Target, the DOMON domain-containing protein CBG21755 from Caenorhabditis briggsae: ATCDFENEVASMSWMVKGDVLQINFEHKNLTENRWASIAFGNGPGMTNLESIIFSRDDNNVITTNTGFTPKKKKVVVDDVSYVTVRNVQLKGDLLRITVTRPLGPAGPRDFSLDQCVNWIVVPGGALSNGKFKKHHGQIYFVKDVCAAKCTAQRMMRVLSNRIH

Starting binder, a nanobody (VHH): EVQLVESGGGLVQPGGSLTLSCAASGSTFGIKAMAWYRQAPGKKRELVAGIVNDGTIKYMDSVKGRFTISRDNAKNSVYLQMNSLRAEDTAVYYCAALRAGGGLLTLYWGQGTLVTVSS

The predicted pose of the binder on its target:
């Protein structure tokens, strides 16, 4: 089961303990007045996706929001985020952020990650007048992610079995 | 790619103590767990102690109460405190890191450090 993603733009890594999902996200070049996101869902395409959105303003404040995309091009941002920020580090344009959410249903749509869905890295778009402008460039799909399988028990089992 | 460098091995008398250290470098972001293994002559390499990123720890039965694994996340380092050493603890000790990458879990190994327990 897939428990990470990495390329030249972004990295992410996730693990479950009990009923809590922890996501570590790294954006290698999040410049001022920009956002990036992780989206979840099977589409079709970029529709019906749940999102965690990270943004950097011109005072280097990092804000985390949750939301969804009922249609292509539009993110509807939740009034109250249902994810918890555990750690934020911004060094130059390198963002490292750790968030947690319930593995099961959470937020106003009762969205569960206790299921296998695509995870999508959206490397970014502009912030303008407090609005998330549409992204430009390549997005990256991690197909059929079963987050519930990324457990400490599994990691310990791999260590004990010395998978070769 | 992850590089692991062990230190701290040596010759010690029965009942003595040693601390093994291991530092990880390279592509460390995706490391999910670190561990110590050992291999005595003529025996299979076996897990001595493991520590997962969430703090979950496991020890082999014969070392419980004598060995303590710990981790310094800021330094990407893992340590093994070995107390009350016995002759049967003599082995080459290997640091290992379990890294997620490219949809796979890969176990990276250090080159090993020799611990000899002898009077």
């Amino acid at each position: 089961a897939t428990c990470d993603f990495e390329n030249e733009v972004a990295s992410m890594s996730w693990m479950v303990k009990g009923d809590v999902l922890q996501i570590n996200f790294e954006h290698k070049n999040l410049t001022e007045n920009r956002w990036a996101s992780i989206a979840f869902g099977n589409g079709p395409g970029m529709t019906n996706l749940e999102s965690i959105i990270f943004s950097r303003d011109d005072n280097n404040v990092i804000t985390t929001n949750t939301g969804f995309t009922p249609k292509k091009k539009k993110v509807v941002v939740d009034d109250v985020s249902y994810v918890t920020v555990r750690n934020v580090q911004l060094k130059g344009d390198l963002l490292r952020i750790t968030v947690t959410r319930p593995l099961g249903p959470a937020g106003p749509r009762d969205f569960s990650l206790d299921q296998c869905v695509n995870w999508i890295v959206v490397p970014g778009g502009a912030l303008s007048n407090g609005k998330f402008k549409k992204h430009h460039g390549q997005i990256y799909f991690v197909k059929d992610v079963c987050a519930a399988k990324c457990t400490a028990q599994r990691m310990m089992r791999v260590l004990s079995n010395r998978i070769h | 790619e992850v590089q692991l460098v062990e230190s701290g091995g040596g010759l010690v008398q029965p009942g003595g103590s040693l601390t093994l250290s291991c530092a990880a470098s390279g592509s460390t972001f995706g490391i999910k767990a670190m561990a110590w293994y050992r291999q005595a002559p003529g025996k299979k390499r076996e897990l001595v102690a493991g520590i997962v990123n969430d703090g979950t720890i496991k020890y082999m039965d014969s070392v419980k109460g004598r060995f303590t694994i710990s981790r310094d996340n800021a330094k990407n380092s893992v340590y093994l405190q070995m107390n009350s050493l016995r002759a049967e603890d003599t082995a080459v000790y290997y640091c290992a890191a379990l890294r997620a990458g490219g949809g796979l879990l890969t176990l990276y190994w250090g080159q090993g450090t020799l611990v000899t327990v002898s009077s």

The site spans target strands carrying Asp4, Glu6, Met15 and Lys17, and a helical stretch presenting Ala152, Met155, Met156 and Leu159. Numbering is sequential along each chain, with no antibody scheme. All structures and binding effects here are computed, not measured. Each step modifies the best binder so far, called the template.

## Step 1: position 54

The replacement p.Asp54Ile changes a CDR2 aspartate lying against target Met15 and Lys17. The prediction flags a possible affinity gain. Ile54 keeps both neighbours and adds target Gln22, probably because a branched hydrocarbon suits methionine and the aliphatic stem of lysine. It joins the template.

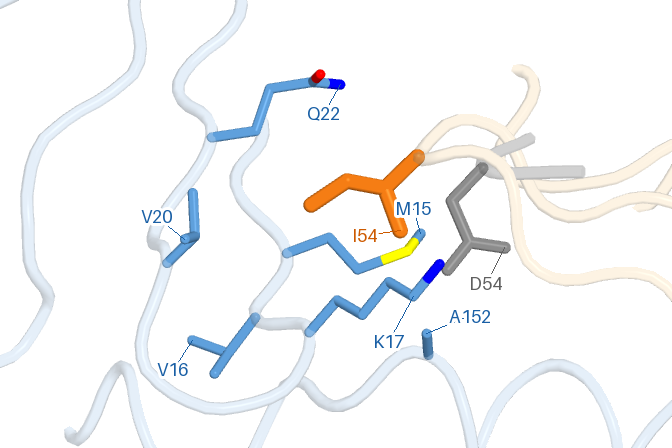
The p.Asp54Ile site, old side chain gray and new orange, with target Met15, Lys17 and Gln22 in blue. The close-ups each come from a single predicted structure, whose polar contacts are dashed; some don't hold up in repeat predictions, and the text doesn't count them.

## Step 2: positions 32 and 54

In p.Lys32Leu + p.Ile54Asp, position 54 reverts, and CDR1 exchanges a lysine that touches target Met15 and Met155 and hydrogen-bonds to the Cys3 and Trp14 backbone. This binder is expected to attach far less firmly. Leu32 keeps only the methionines, and Asp54 loses target Gln22. Giving up Ile54 likely contributes.

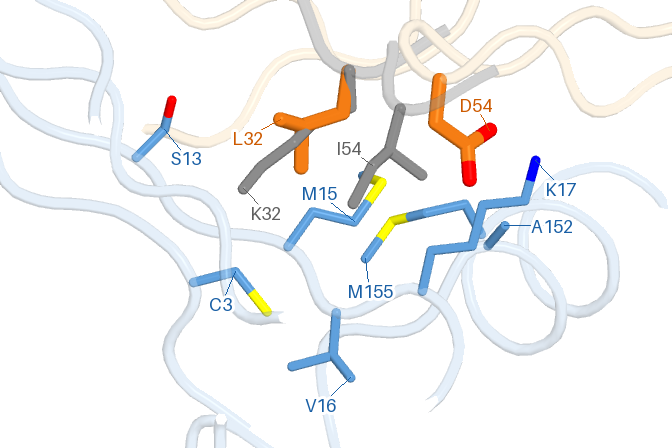
Shown is p.Lys32Leu + p.Ile54Asp with target Cys3, Met15, Lys17 and Met155.

## Step 3: position 35

Next, p.Ala35Ile enlarges a CDR1 alanine resting on target Leu159. This greatly weakens modelled binding. No reliable pose emerges, suggesting there is little room beyond a methyl group.

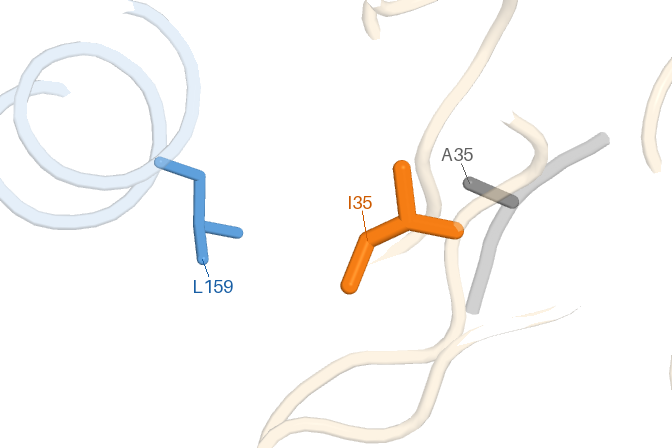
The p.Ala35Ile site beside target Leu159.

## Step 4: positions 54 and 58

With p.Ile54Gln + p.Lys58Trp, CDR2 exchanges the isoleucine on target Met15 and a lysine that touches target Met156 and hydrogen-bonds to Ser160. Predicted engagement drops sharply. Gln54 bonds to the Met15 backbone but leaves target Lys17, while Trp58 retains only Met156. Added polarity at 54 or bulk at 58 could be responsible.

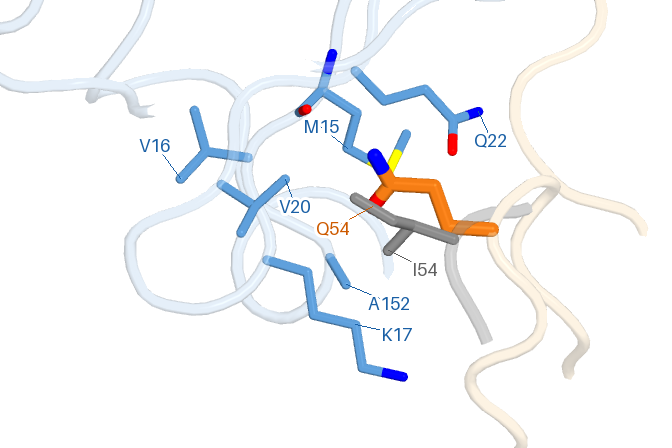
The p.Ile54Gln site with target Met15, Lys17 and Gln22.

## Step 5: positions 52 and 54

The pair p.Val52Glu + p.Ile54His alters the same isoleucine and a CDR2 valine nestled among target Met15, Ala152, Met155 and Met156. The variant is predicted to associate far less readily, and cannot be placed with confidence. Burying a carboxylate in that greasy patch is a plausible cause, though His54 may share the blame.

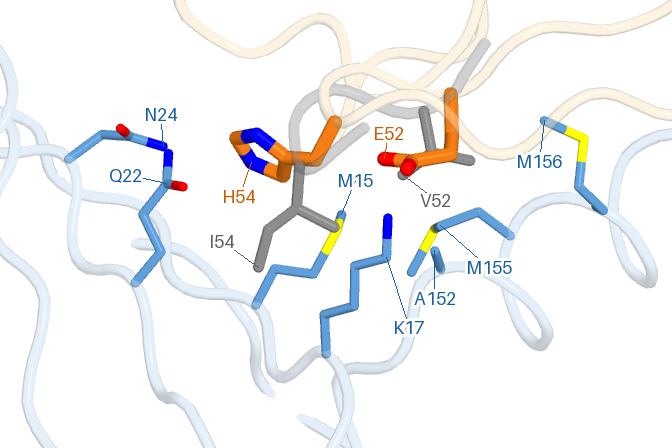
Shown is p.Val52Glu + p.Ile54His among target Met15, Ala152, Met155 and Met156.

## Step 6: positions 54 and 101

Here p.Ile54Asp + p.Gly101Asn combines the reversion beside target Met15 with a change to a CDR3 glycine grazing target Asp4. The prediction flags an affinity loss. The Asn101 backbone bonds to Asp4, but Asp54 drops target Gln22 and binder Leu98 leaves target Leu159. Aspartate at 54 is again the suspect.

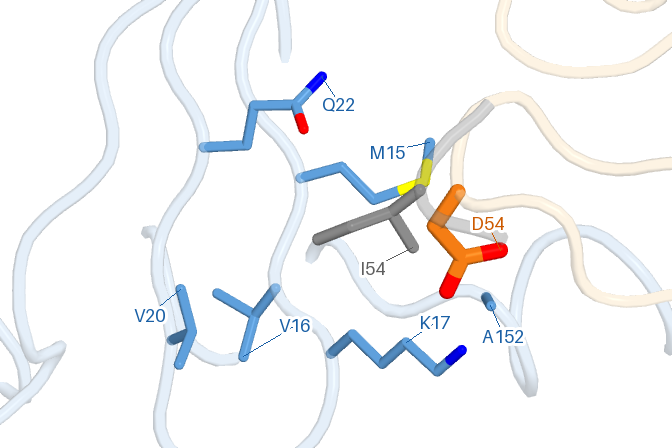
The p.Ile54Asp site with target Met15, Lys17 and Gln22.

## Step 7: position 35

The replacement p.Ala35Trp puts an indole where alanine meets target Leu159. Carrying it, the binder is expected to hold much less firmly. As with isoleucine, there is no dependable pose, which points to crowding.

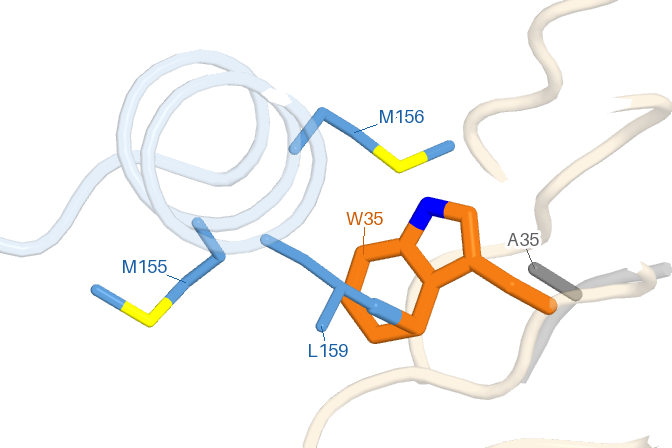
The p.Ala35Trp site with target Met155, Met156 and Leu159.

## Step 8: positions 32 and 55

In p.Lys32Leu + p.Gly55Glu, the lysine bonded to the target backbone changes alongside a CDR2 glycine skimming target Lys17. Together they strengthen predicted binding, and both enter the template. Leu32 sits on target Met155, and binder Thr56 gains target Ala152. Glu55 hardly reaches Lys17, though longer-range attraction is conceivable. Neither replacement can be credited alone, but the Lys32 hydrogen bonds appear dispensable.

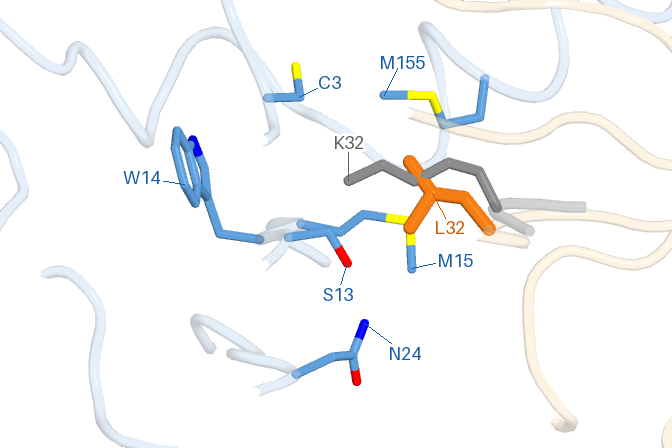
The p.Lys32Leu site with target Cys3, Trp14, Met15 and Met155.

## Step 9: position 101

Now p.Gly101Ala adds a methyl to a glycine whose backbone bonds to target Asp4. Computed engagement is comparable to that of the template, which stays. The bond persists, presumably because it needs no particular side chain.

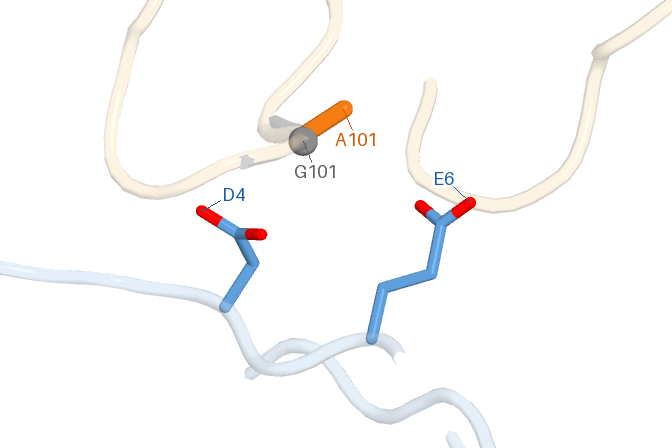
The p.Gly101Ala site near target Asp4 and Glu6.

## Step 10: positions 55 and 102

The pair p.Glu55Gly + p.Gly102Arg removes the glutamate near target Lys17 and changes another CDR3 glycine bonded to target Asp4. The variant is predicted to associate about as readily as the template, and is not kept. Arg102 preserves the backbone bond. Unless their effects cancel, neither side chain matters much.

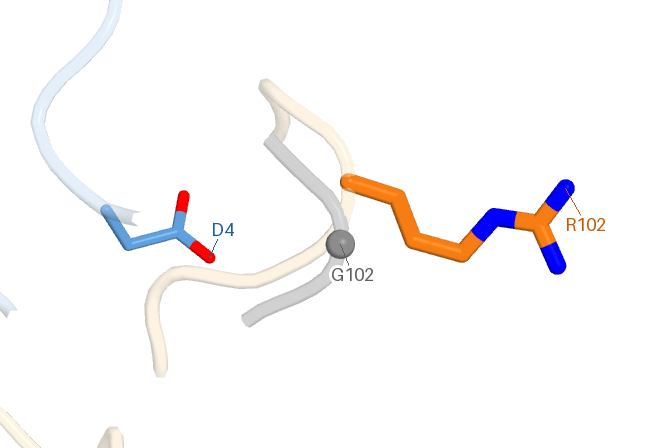
The p.Gly102Arg site beside target Asp4.

## Step 11: positions 99 and 103

In CDR3, p.Arg99Lys + p.Gly103Lys changes an arginine salt-bridged to target Glu6 and a glycine whose backbone bonds to target Asp4. A large affinity loss is predicted. The binder shifts, Lys99 finds no stable partner, and Lys103 merely brushes target Asn87. Losing both links to the acidic residues probably unseats the loop.

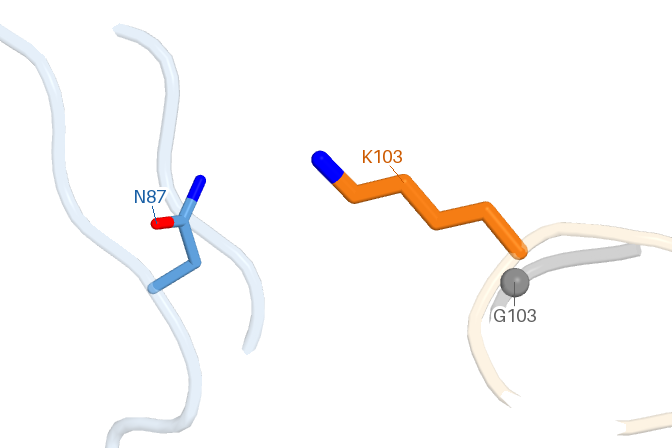
The p.Gly103Lys site near target Asn87, with the old binder overlaid on the new pose.

## Step 12: position 105

Next, p.Leu105Met swaps a CDR3 leucine that contacts target Met155 and makes a backbone bond to target Arg162. This weakens modelled binding. Met105 retains both interactions, so the contacts do not explain the result.

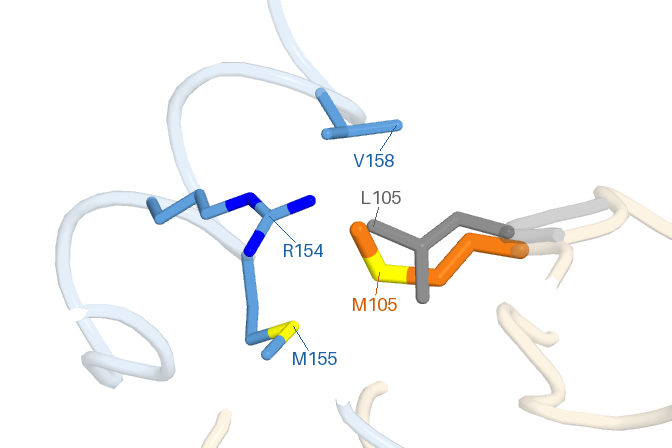
The p.Leu105Met site with target Arg154, Met155 and Val158.

## Step 13: positions 58 and 101

With p.Lys58Thr + p.Gly101His, the lysine on target Met156 and Ser160 changes along with a glycine bonded to target Asp4. Predicted engagement improves, and both join the template. Thr58 keeps Met156, while His101 hydrogen-bonds to target Glu6, which loses its salt bridge with binder Arg99. The new Glu6 partner, the smaller residue at 58, or both may help.

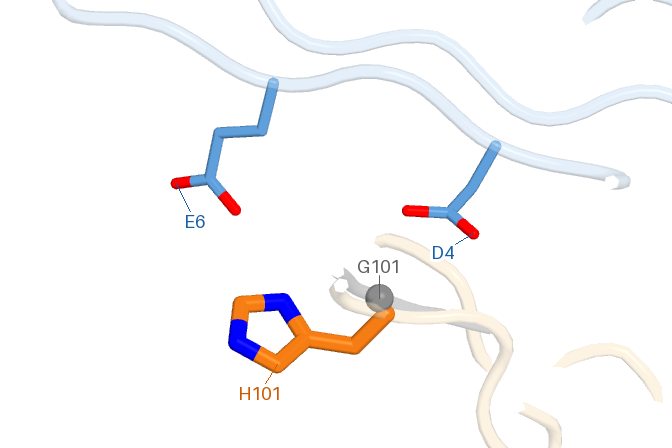
The p.Gly101His site with target Asp4 and Glu6.

## Step 14: positions 35 and 56

The pair p.Ala35Phe + p.Thr56Phe replaces the alanine on target Leu159 and a CDR2 threonine on target Ala152 and Met156. The variant is predicted to associate much less readily. In a shifted pose, Phe35 only grazes Met156 and Phe56 lies against target Lys17 and Val20. Bulk at 35 is the likely culprit, given steps 3 and 7.

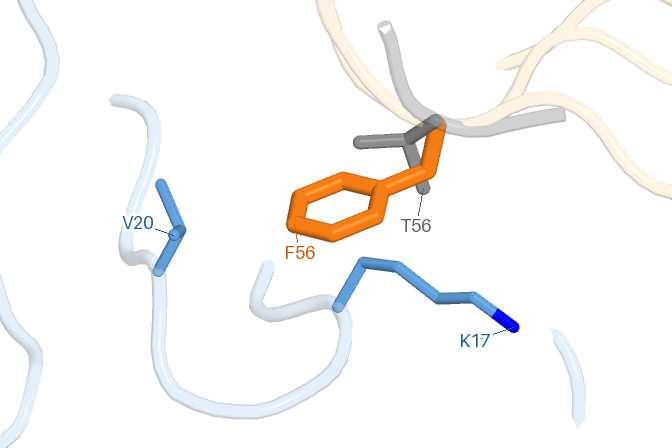
The p.Thr56Phe site with target Lys17 and Val20, the old binder overlaid on the new pose.

## Step 15: position 33

In CDR1, p.Ala33Tyr enlarges an alanine in marginal contact with target Leu159. The prediction flags a severe affinity loss, with no trustworthy pose. The ring probably cannot fit between binder and target.

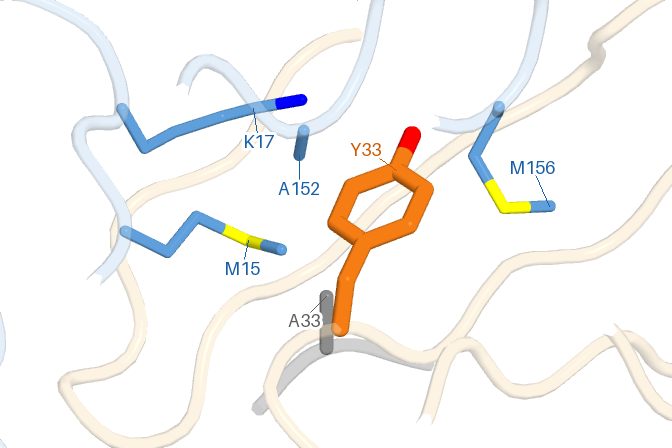
The p.Ala33Tyr site with target Met15, Lys17, Ala152 and Met156.

## Step 16: positions 101 and 102

Here p.His101Gly + p.Gly102Arg changes the histidine bonded to target Glu6 and the glycine bonded to target Asp4. The binder is expected to attach less firmly. Both new residues make backbone bonds to Asp4, but the histidine's link is gone. Since Arg102 seems tolerated in step 10, losing His101 is the likelier cause.

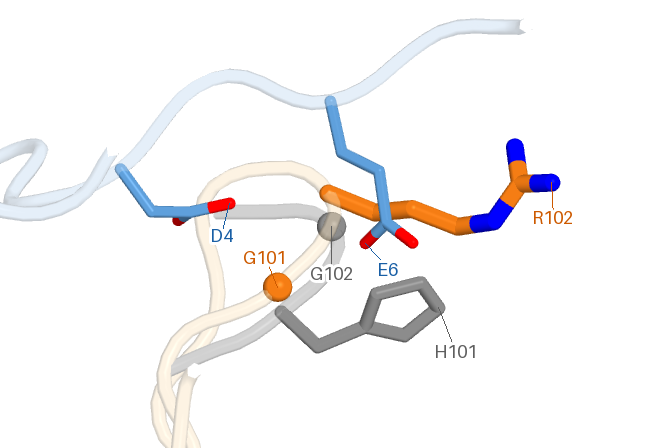
Shown is p.His101Gly + p.Gly102Arg with target Asp4 and Glu6.

## Step 17: positions 29 and 104

In p.Phe29Asp + p.Leu104Tyr, the outgoing CDR1 ring covers target Ser11, Met12, Asn24, Phe25, Glu26 and Arg96, while the CDR3 leucine skims target Asp4. The pair greatly weakens predicted binding. Asp29 keeps only Ser11 and approaches the like charge of target Glu6, while Tyr104 stays peripheral. Lost packing and repulsion at 29 probably dominate.

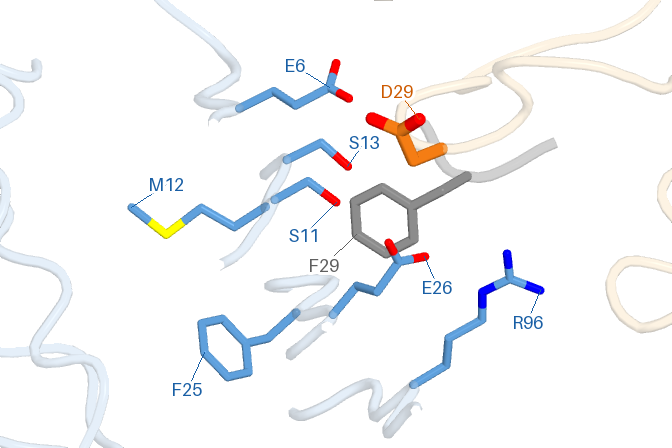
The p.Phe29Asp site with target Glu6, Ser11, Met12, Glu26 and Arg96.

## What this target wants

The best design comes from step 13, carries p.Lys32Leu + p.Asp54Ile + p.Gly55Glu + p.Lys58Thr + p.Gly101His, and has a confidently modelled interface. It is predicted to bind far better than the start.

Final sequence: EVQLVESGGGLVQPGGSLTLSCAASGSTFGILAMAWYRQAPGKKRELVAGIVNIETITYMDSVKGRFTISRDNAKNSVYLQMNSLRAEDTAVYYCAALRAHGGLLTLYWGQGTLVTVSS

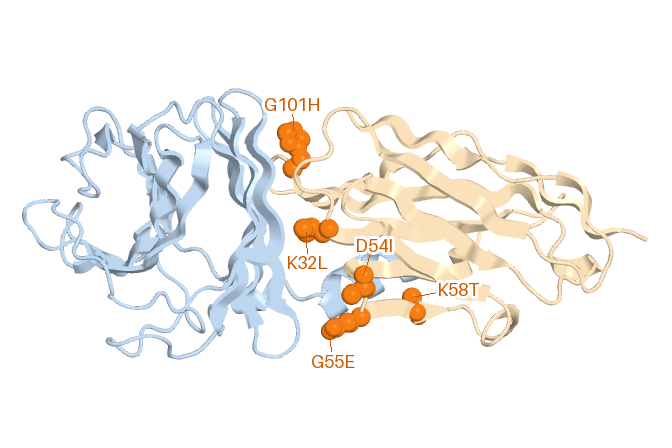
The final complex, target pale blue and binder pale orange, with side chains that differ from the start as orange spheres.

The predictions favor a snug, largely hydrophobic face against the target helix, built from binder Leu32, Ala35, Leu47, Val52, Leu98 and Leu105, with Thr56 and Thr58 alongside and Tyr37 bonding to the target Leu159 backbone. On the strands, they favor an aromatic ring at binder position 29 and isoleucine at 54. Target Asp4 and Glu6 are best served by hydrogen bonds from His101 and the backbone at 102 and 103.

They disfavor bulk at binder positions 33 and 35, aspartate at 54 and methionine at 105. On the evidence of paired replacements only, they also argue against acids at 29 or 52 and lysines at 99 and 103.